A nanobody against a cyanobacterial TERF1-interacting nuclear factor 2 N-terminal domain-containing protein

The target is a TERF1-interacting nuclear factor 2 N-terminal domain-containing protein from Cyanophyceae, possibly a single domain of it, and the binder is a nanobody of 126 residues. Every structure and every statement about binding here comes from computational prediction, not from measurement.

Target sequence: MEISLLRQLWSIVESFPNHRLSSLDDSSLLRSLIDSLQSDPSFEPHHLPVVRHYILTRLPLIREISQQM

Starting nanobody: EVQLVESGGGLVQAGGSLRLFCAASGFLVRDNLMAWLRQAPGKRREWVADIDSAGNLYYADSVKDRFTISRDNAKNTVSLQMNSLKPEDTAIYFCARIGYDYTPSSPDGLKTKAYWGQGTQVTVSS

This is the structural model for those sequences.
């Protein structure tokens, strides 16, 4: 997975101003993160399978970080 | 019972090195995704590095080429070698495990869950 994609993902996860809804189920959280990545003009659609897998395997970690605010 | 205990933190001068250790009990580190995170004063916890069960390694851009995550399956530990330390690396460092828990709401009854240690303090002086 490319370093720039990894940076984009963790920037979204770590820069949340309002993640009170981090109790979302796994599929909803995944969809929210994917939607956020796809809204960036630099996101390339062919990266979707690898980034989806990366997020799925780390969802509890992502959820924990997003709850800290 | 699952437990994670971090150690190896301390005070070090900028440019120095430390090696952190995470001792795991109640599960095998080789079968799990293991991660290091850190939290600086007044900031939220940030991801540092992780290693999956297949041995793939991932690093935050801010620590790439300076930190190395590794595991010792015989000792059931994960470690973080930290070189070329900077004052901005000052934080409490946490070890985390991504594991499976049974949940009735899941179609297969399994759901991933994060487990955390208490953390170890790293302070880098200028």
């Amino acid at each position: 997975m490319e370093i720039s994609l990894l940076r984009q993902l963790w920037s979204i996860v770590e820069s949340f101003p309002n993640h009170r809804l981090s109790s979302l189920d796994d599929s909803s959280l995944l969809r929210s993160l994917i939607d956020s990545l796809q809204s960036d003009p630099s996101f390339e659609p062919h990266h979707l399978p690898v980034v989806r897998h990366y997020i799925l395997t780390r969802l509890p970690l992502i959820r924990e970080i997003s709850q800290q605010m | 019972e699952v437990q994670l205990v971090e150690s190896g933190g301390g005070l070090v001068q900028a440019g120095g090195s430390l090696r952190l250790f995470c001792a795991a009990s109640g599960f095998l580190v080789r079968d799990n995704l293991m991660a290091w995170l850190r939290q600086a004063p007044g900031k939220r916890r940030e991801w540092v590095a992780d290693i999956d069960s297949a041995g793939n390694l991932y690093y935050a851009d801010s620590v790439k080429d300076r930190f190395t995550i590794s595991r010792d399956n015989a000792k059931n530990t994960v470690s973080l070698q930290m070189n070329s330390l900077k004052p901005e690396d000052t934080a409490i460092y946490f070890c985390a495990r991504i594991g499976y828990d049974y949940t009735p709401s899941s179609p297969d009854g399994l759901k991933t869950k994060a487990y955390w240690g208490q953390g170890t303090q790293v302070t880098v002086s200028s």

Residues are numbered sequentially along each chain, not by an antibody scheme. The starting design lies against a mostly helical surface and makes much of its contact through the framework. Binder W47 rests on target L6 and W10, binder D61 forms a salt bridge with target R7, and binder R44 hydrogen-bonds to the backbone of target E14 and F16. In the binder's loops, L33 of CDR1 lies against target T57 and R58, D50 and Y58 of CDR2 meet target Y54, and I98, T112 and A114 of CDR3 gather around target P60.

Each candidate is made from the best design so far, called the reference, and is compared with it.

1. D50→E is expected to hurt. In the reference, this CDR2 aspartate hydrogen-bonds to target Y54 and forms a salt bridge with target R58. Glutamate keeps the charge but carries it one methylene farther out, and the candidate cannot be placed reliably on the target. This suggests that the site depends on the reach of the carboxylate.

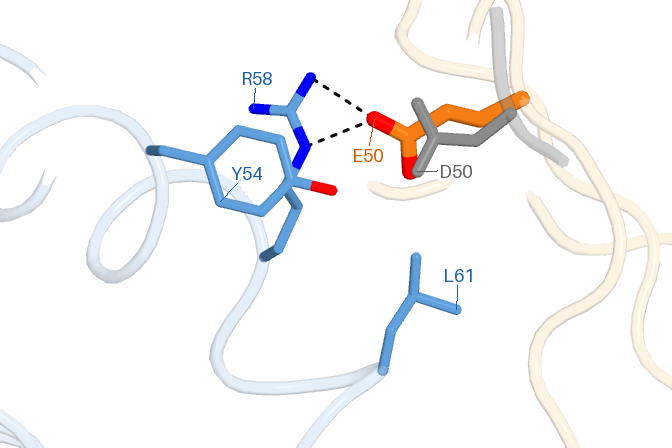
Binder D50→E beside target Y54, R58 and L61, with the old side chain in gray, the new one in orange and target residues in blue. Here and below, any dashes link polar atoms that lie close in one sampled model; the text counts only contacts that most of the models share.

2. D50→Q is also expected to hurt. Glutamine can still form hydrogen bonds, but it is longer than aspartate and has no charge to pair with target R58. Again no dependable binding arrangement is predicted, so the new contacts cannot be read. The binder keeps D50.

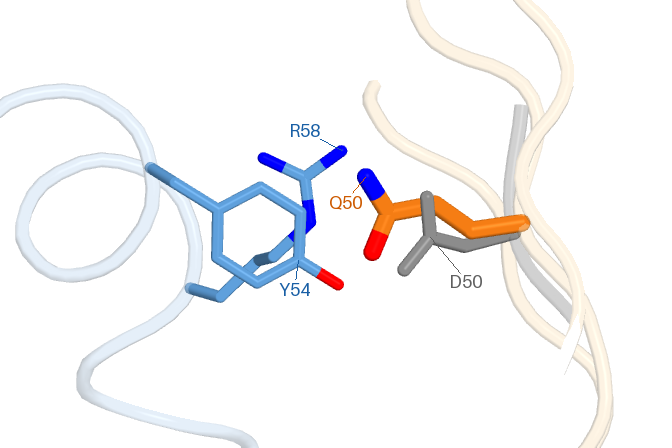
Binder D50→Q with target Y54 and R58, the candidate laid onto the reference pose.

3. A35→L is expected to make little difference. The CDR1 alanine only grazes target L61, whereas leucine rests against it. Elsewhere, binder W116 gains a hydrogen bond to target E64, and binder W47 loses its packing against target L6. These gains and losses may offset one another, and the starting design remains the reference.

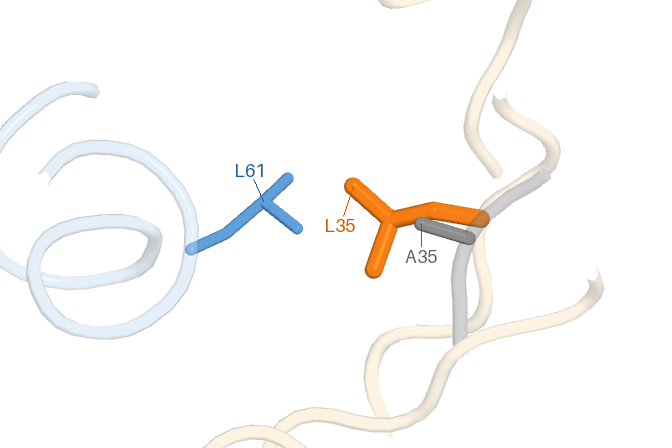
Binder A35→L next to target L61.

4. L33→I is expected to help, and this candidate becomes the reference. Both isomers lie against target T57 and R58 from CDR1, but isoleucine branches closer to the backbone and may fit their nonpolar portions better. Binder R44 also gains a hydrogen bond to the backbone of target I65, and binder W116 one to target E64, while binder R45 leaves target Q68. The benefit could arise locally or from these wider adjustments.

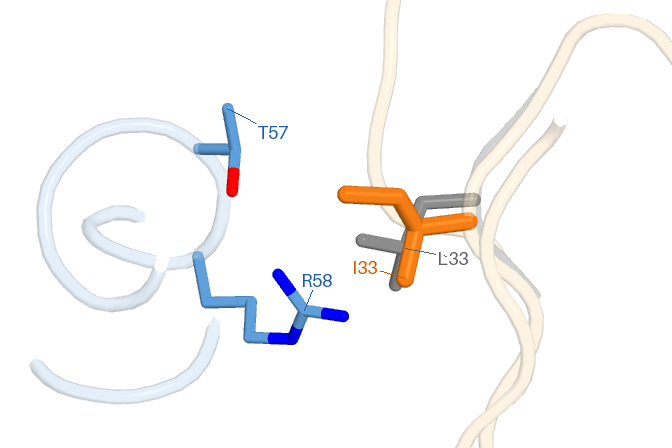
Binder L33→I with target T57 and R58.

5. With G99→E, the change is expected to help and is carried forward. Neither residue makes a lasting target contact from this CDR3 position. Binder R45 returns to target Q68, and the hydrogen bond between binder W116 and target E64 disappears. The contacts do not explain the gain, although replacing a flexible glycine might steady the loop.

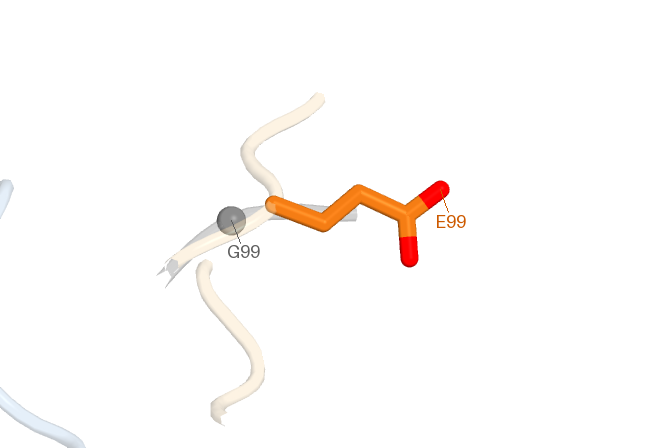
Binder G99→E, with no target residue near enough to draw.

6. L110→I is expected neither to help nor to hurt. The CDR3 leucine sits against target L56, while isoleucine only brushes target H53 and L56. The looser contact has no evident cost, which suggests some tolerance in the shape of this side chain. The reference retains L110.

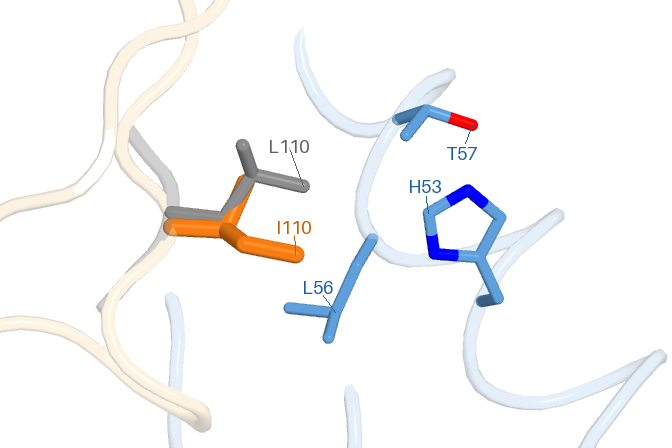
Binder L110→I near target H53, L56 and T57.

7. D108→W is expected to hurt badly. The CDR3 aspartate forms a salt bridge with target R52 and lies against target L56. Tryptophan keeps only the latter contact, and binder P107 and L110 both lose their packing against target L56. The large ring probably disturbs the seating of this stretch of loop.

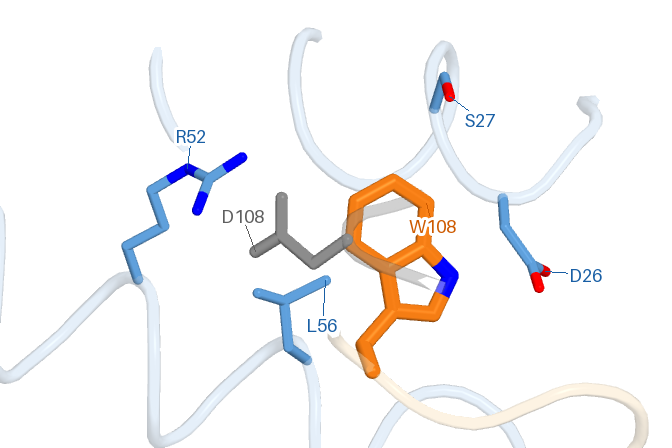
Binder D108→W with target D26, S27, R52 and L56, the reference binder laid onto the candidate's pose.

8. At the same position, D108→Q is expected to hurt. Glutamine keeps neither the salt bridge to target R52 nor the packing against target L56, and it finds no steady partner in their place. Binder P107 also comes away from target L56. The longer polar side chain seems a poor fit here, and the reference stands.

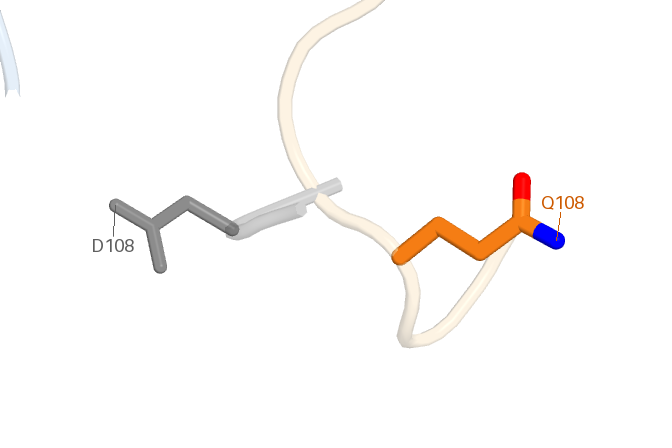
Binder D108→Q, the reference binder laid onto the candidate's pose, with no target residue near enough to draw.

9. K113→Y is expected to hurt severely. Lysine and tyrosine alike make only glancing contact with target P60, and the one loss elsewhere is the packing of binder P107 against target L56. These contacts do not account for so large an effect. The lysine may matter through its charge or through the conformation of CDR3, and it is retained.

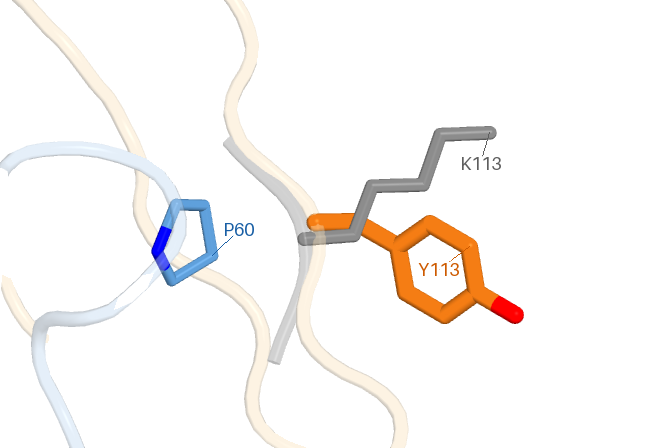
Binder K113→Y beside target P60.

10. D108→L is expected to help, giving a new reference. Leucine gives up the salt bridge to target R52 but stays against target L56 and adds packing against target D26 and S27. It resembles aspartate in length and branching, so a compact side chain that fits closely appears to be worth more here than the charge. Binder P107 again leaves target L56, which makes that loss alone an unlikely explanation for the three preceding outcomes.

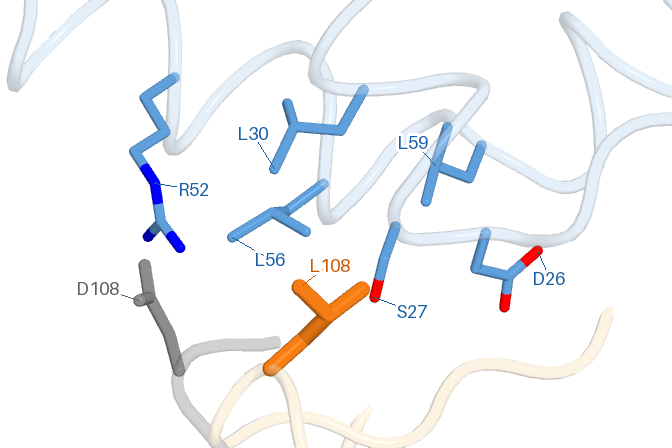
Binder D108→L among target D26, S27, L30, R52, L56 and L59.

11. The change Y100→I is expected to help and joins the reference. Both CDR3 side chains rest on target T57, and with isoleucine in place binder T112 reaches that residue too. A smaller aliphatic group may let the loop settle closer to the target helix than the aromatic ring allows.

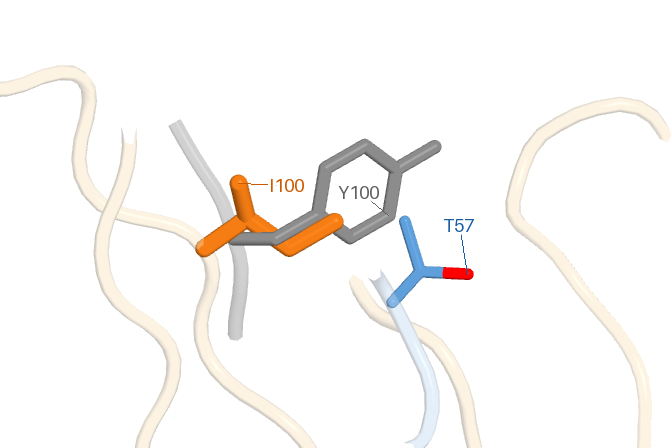
Binder Y100→I next to target T57.

12. D50→I is expected to hurt greatly. Isoleucine can supply neither the hydrogen bond to target Y54 nor the salt bridge to target R58, and the candidate has no trustworthy predicted placement. Together with the glutamate and glutamine candidates, this points to a need for both short reach and negative charge at binder position 50.

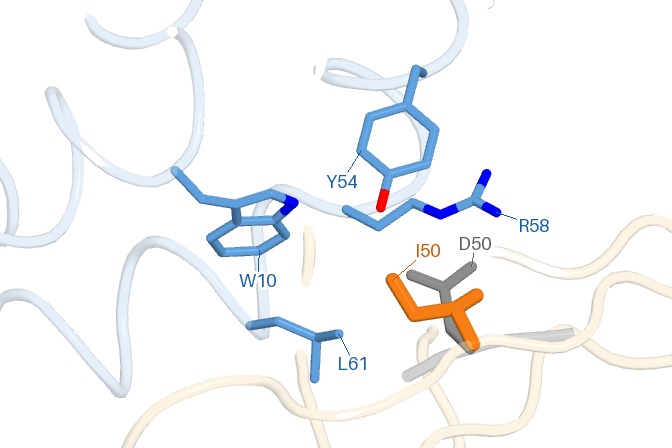
Binder D50→I with target W10, Y54, R58 and L61, the candidate laid onto the reference pose.

13. Y58→W is expected to hurt. The CDR2 tyrosine lies against target L6 and Y54, and tryptophan touches the same pair, so the contacts alone do not explain the decline. The larger ring may fit less comfortably, or the hydroxyl may be missed. Tyrosine stays.

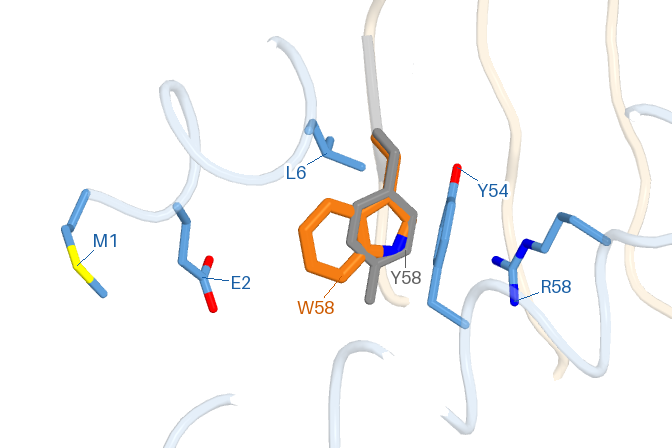
Binder Y58→W with target M1, E2, L6, Y54 and R58.

14. L108→N is expected to leave binding about the same. Asparagine keeps the contact with target L56 and trades leucine's packing against target D26 and S27 for hydrogen bonds to target S27 and R52. Two neutral side chains of similar outline thus do about equally well by different chemistry, whereas the longer glutamine and the bulky tryptophan fare poorly. Size and shape seem to count for more than polarity. The reference keeps leucine.

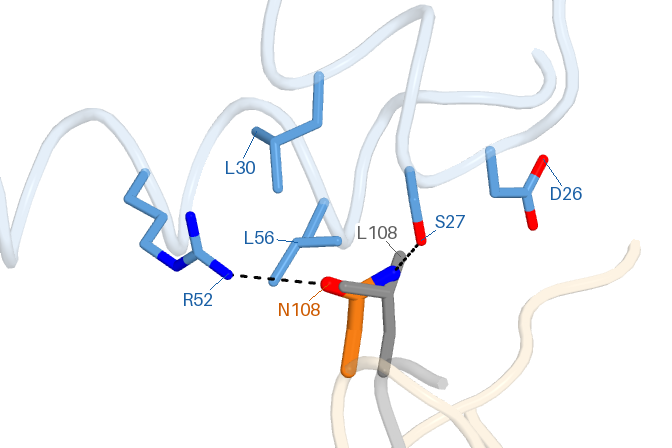
Binder L108→N among target D26, S27, L30, R52 and L56.

15. I98→A is expected to hurt a great deal. In the reference, this CDR3 isoleucine spans target R58, P60 and L61, of which alanine reaches only L61. Binder L37 also loses its contact with target L61, binder T112 its contact with target T57, and binder R45 its salt bridge with target E64. The spread of these losses suggests that isoleucine is a hydrophobic anchor that helps seat both loop and framework.

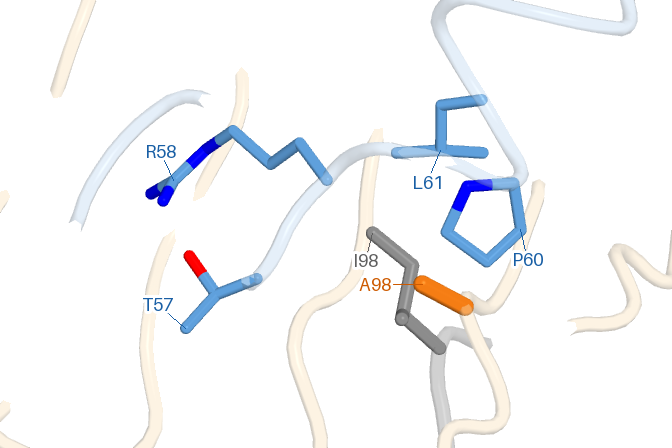
Binder I98→A with target T57, R58, P60 and L61.

16. I33→E is expected to hurt sharply. Glutamate forms a salt bridge with target R58, but isoleucine's packing against target T57 and R58 is lost, and binder T112 also leaves target T57. The new ion pair probably cannot repay the lost nonpolar contact and the cost of stripping water from a carboxylate, especially as target R58 already pairs with binder D50 in the reference. Isoleucine is kept.

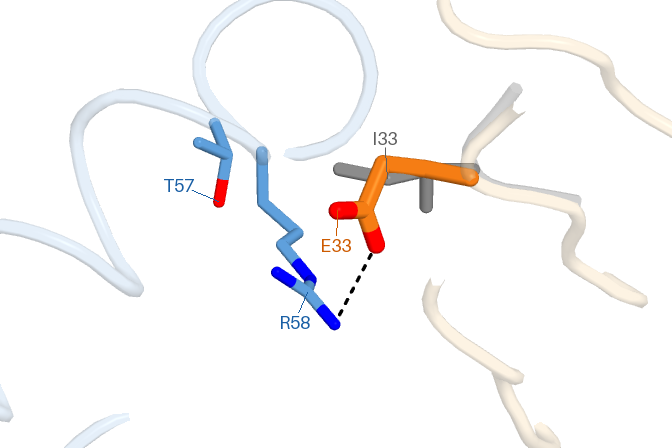
Binder I33→E beside target T57 and R58.

17. Y58→R is expected to hurt heavily. It removes the ring that rests on target L6 and Y54, and no reliable complex is predicted. A flexible, positive side chain is plausibly a poor match for that surface and may be repelled by nearby target R58. Since tryptophan also falls short, the site appears to prefer an aromatic ring of tyrosine's size.

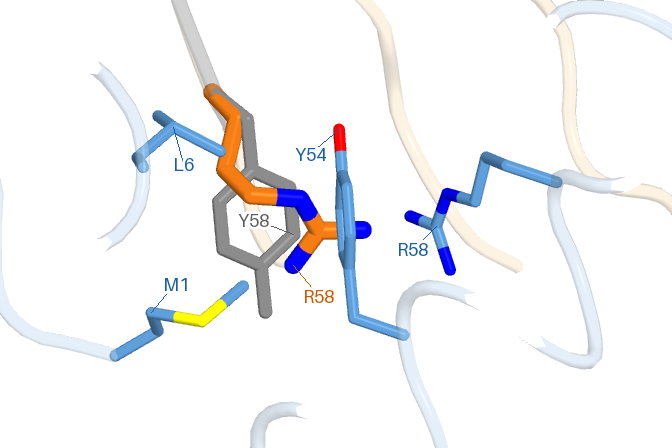
Binder Y58→R with target M1, L6, Y54 and R58, the candidate laid onto the reference pose.

The best design overall is candidate 11, which carries L33→I + G99→E + Y100→I + D108→L. Its interface is modelled with confidence, and it is predicted to be a far better binder than the starting design.

Final nanobody: EVQLVESGGGLVQAGGSLRLFCAASGFLVRDNIMAWLRQAPGKRREWVADIDSAGNLYYADSVKDRFTISRDNAKNTVSLQMNSLKPEDTAIYFCARIEIDYTPSSPLGLKTKAYWGQGTQVTVSS

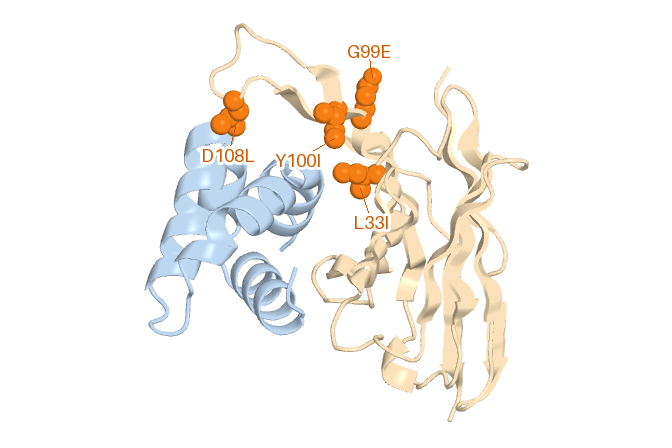
The whole final complex, with the target in pale blue, the binder in pale orange and the side chains that differ from the start as orange spheres.

The predictions favor a binder that covers the target's helical stretch from L56 to L61 with branched aliphatic side chains. Isoleucine is preferred at binder positions 33, 98 and 100, where it meets target T57, R58, P60 and L61. Beside this patch, the predictions favor binder D50 for its polar bonds to target Y54 and R58, and binder Y58 for its fit against target L6 and Y54. Binder position 108 does best with a compact neutral residue, either leucine or asparagine. Binder E99 and K113 are preferred to the alternatives tried, for reasons the contacts leave open. The framework residues L37, R44, R45, W47, D61, K64 and W116 supply much of the remaining modelled interface, although no candidate tests them.

The predictions argue against lengthening or neutralizing binder D50, trimming I98 to alanine, and placing glutamate at position 33, tryptophan or arginine at 58, tryptophan or glutamine at 108, or tyrosine at 113. They also give no general preference to salt bridges. The one at binder position 50 appears important, but at positions 33 and 108 a well-fitted neutral side chain is expected to serve better.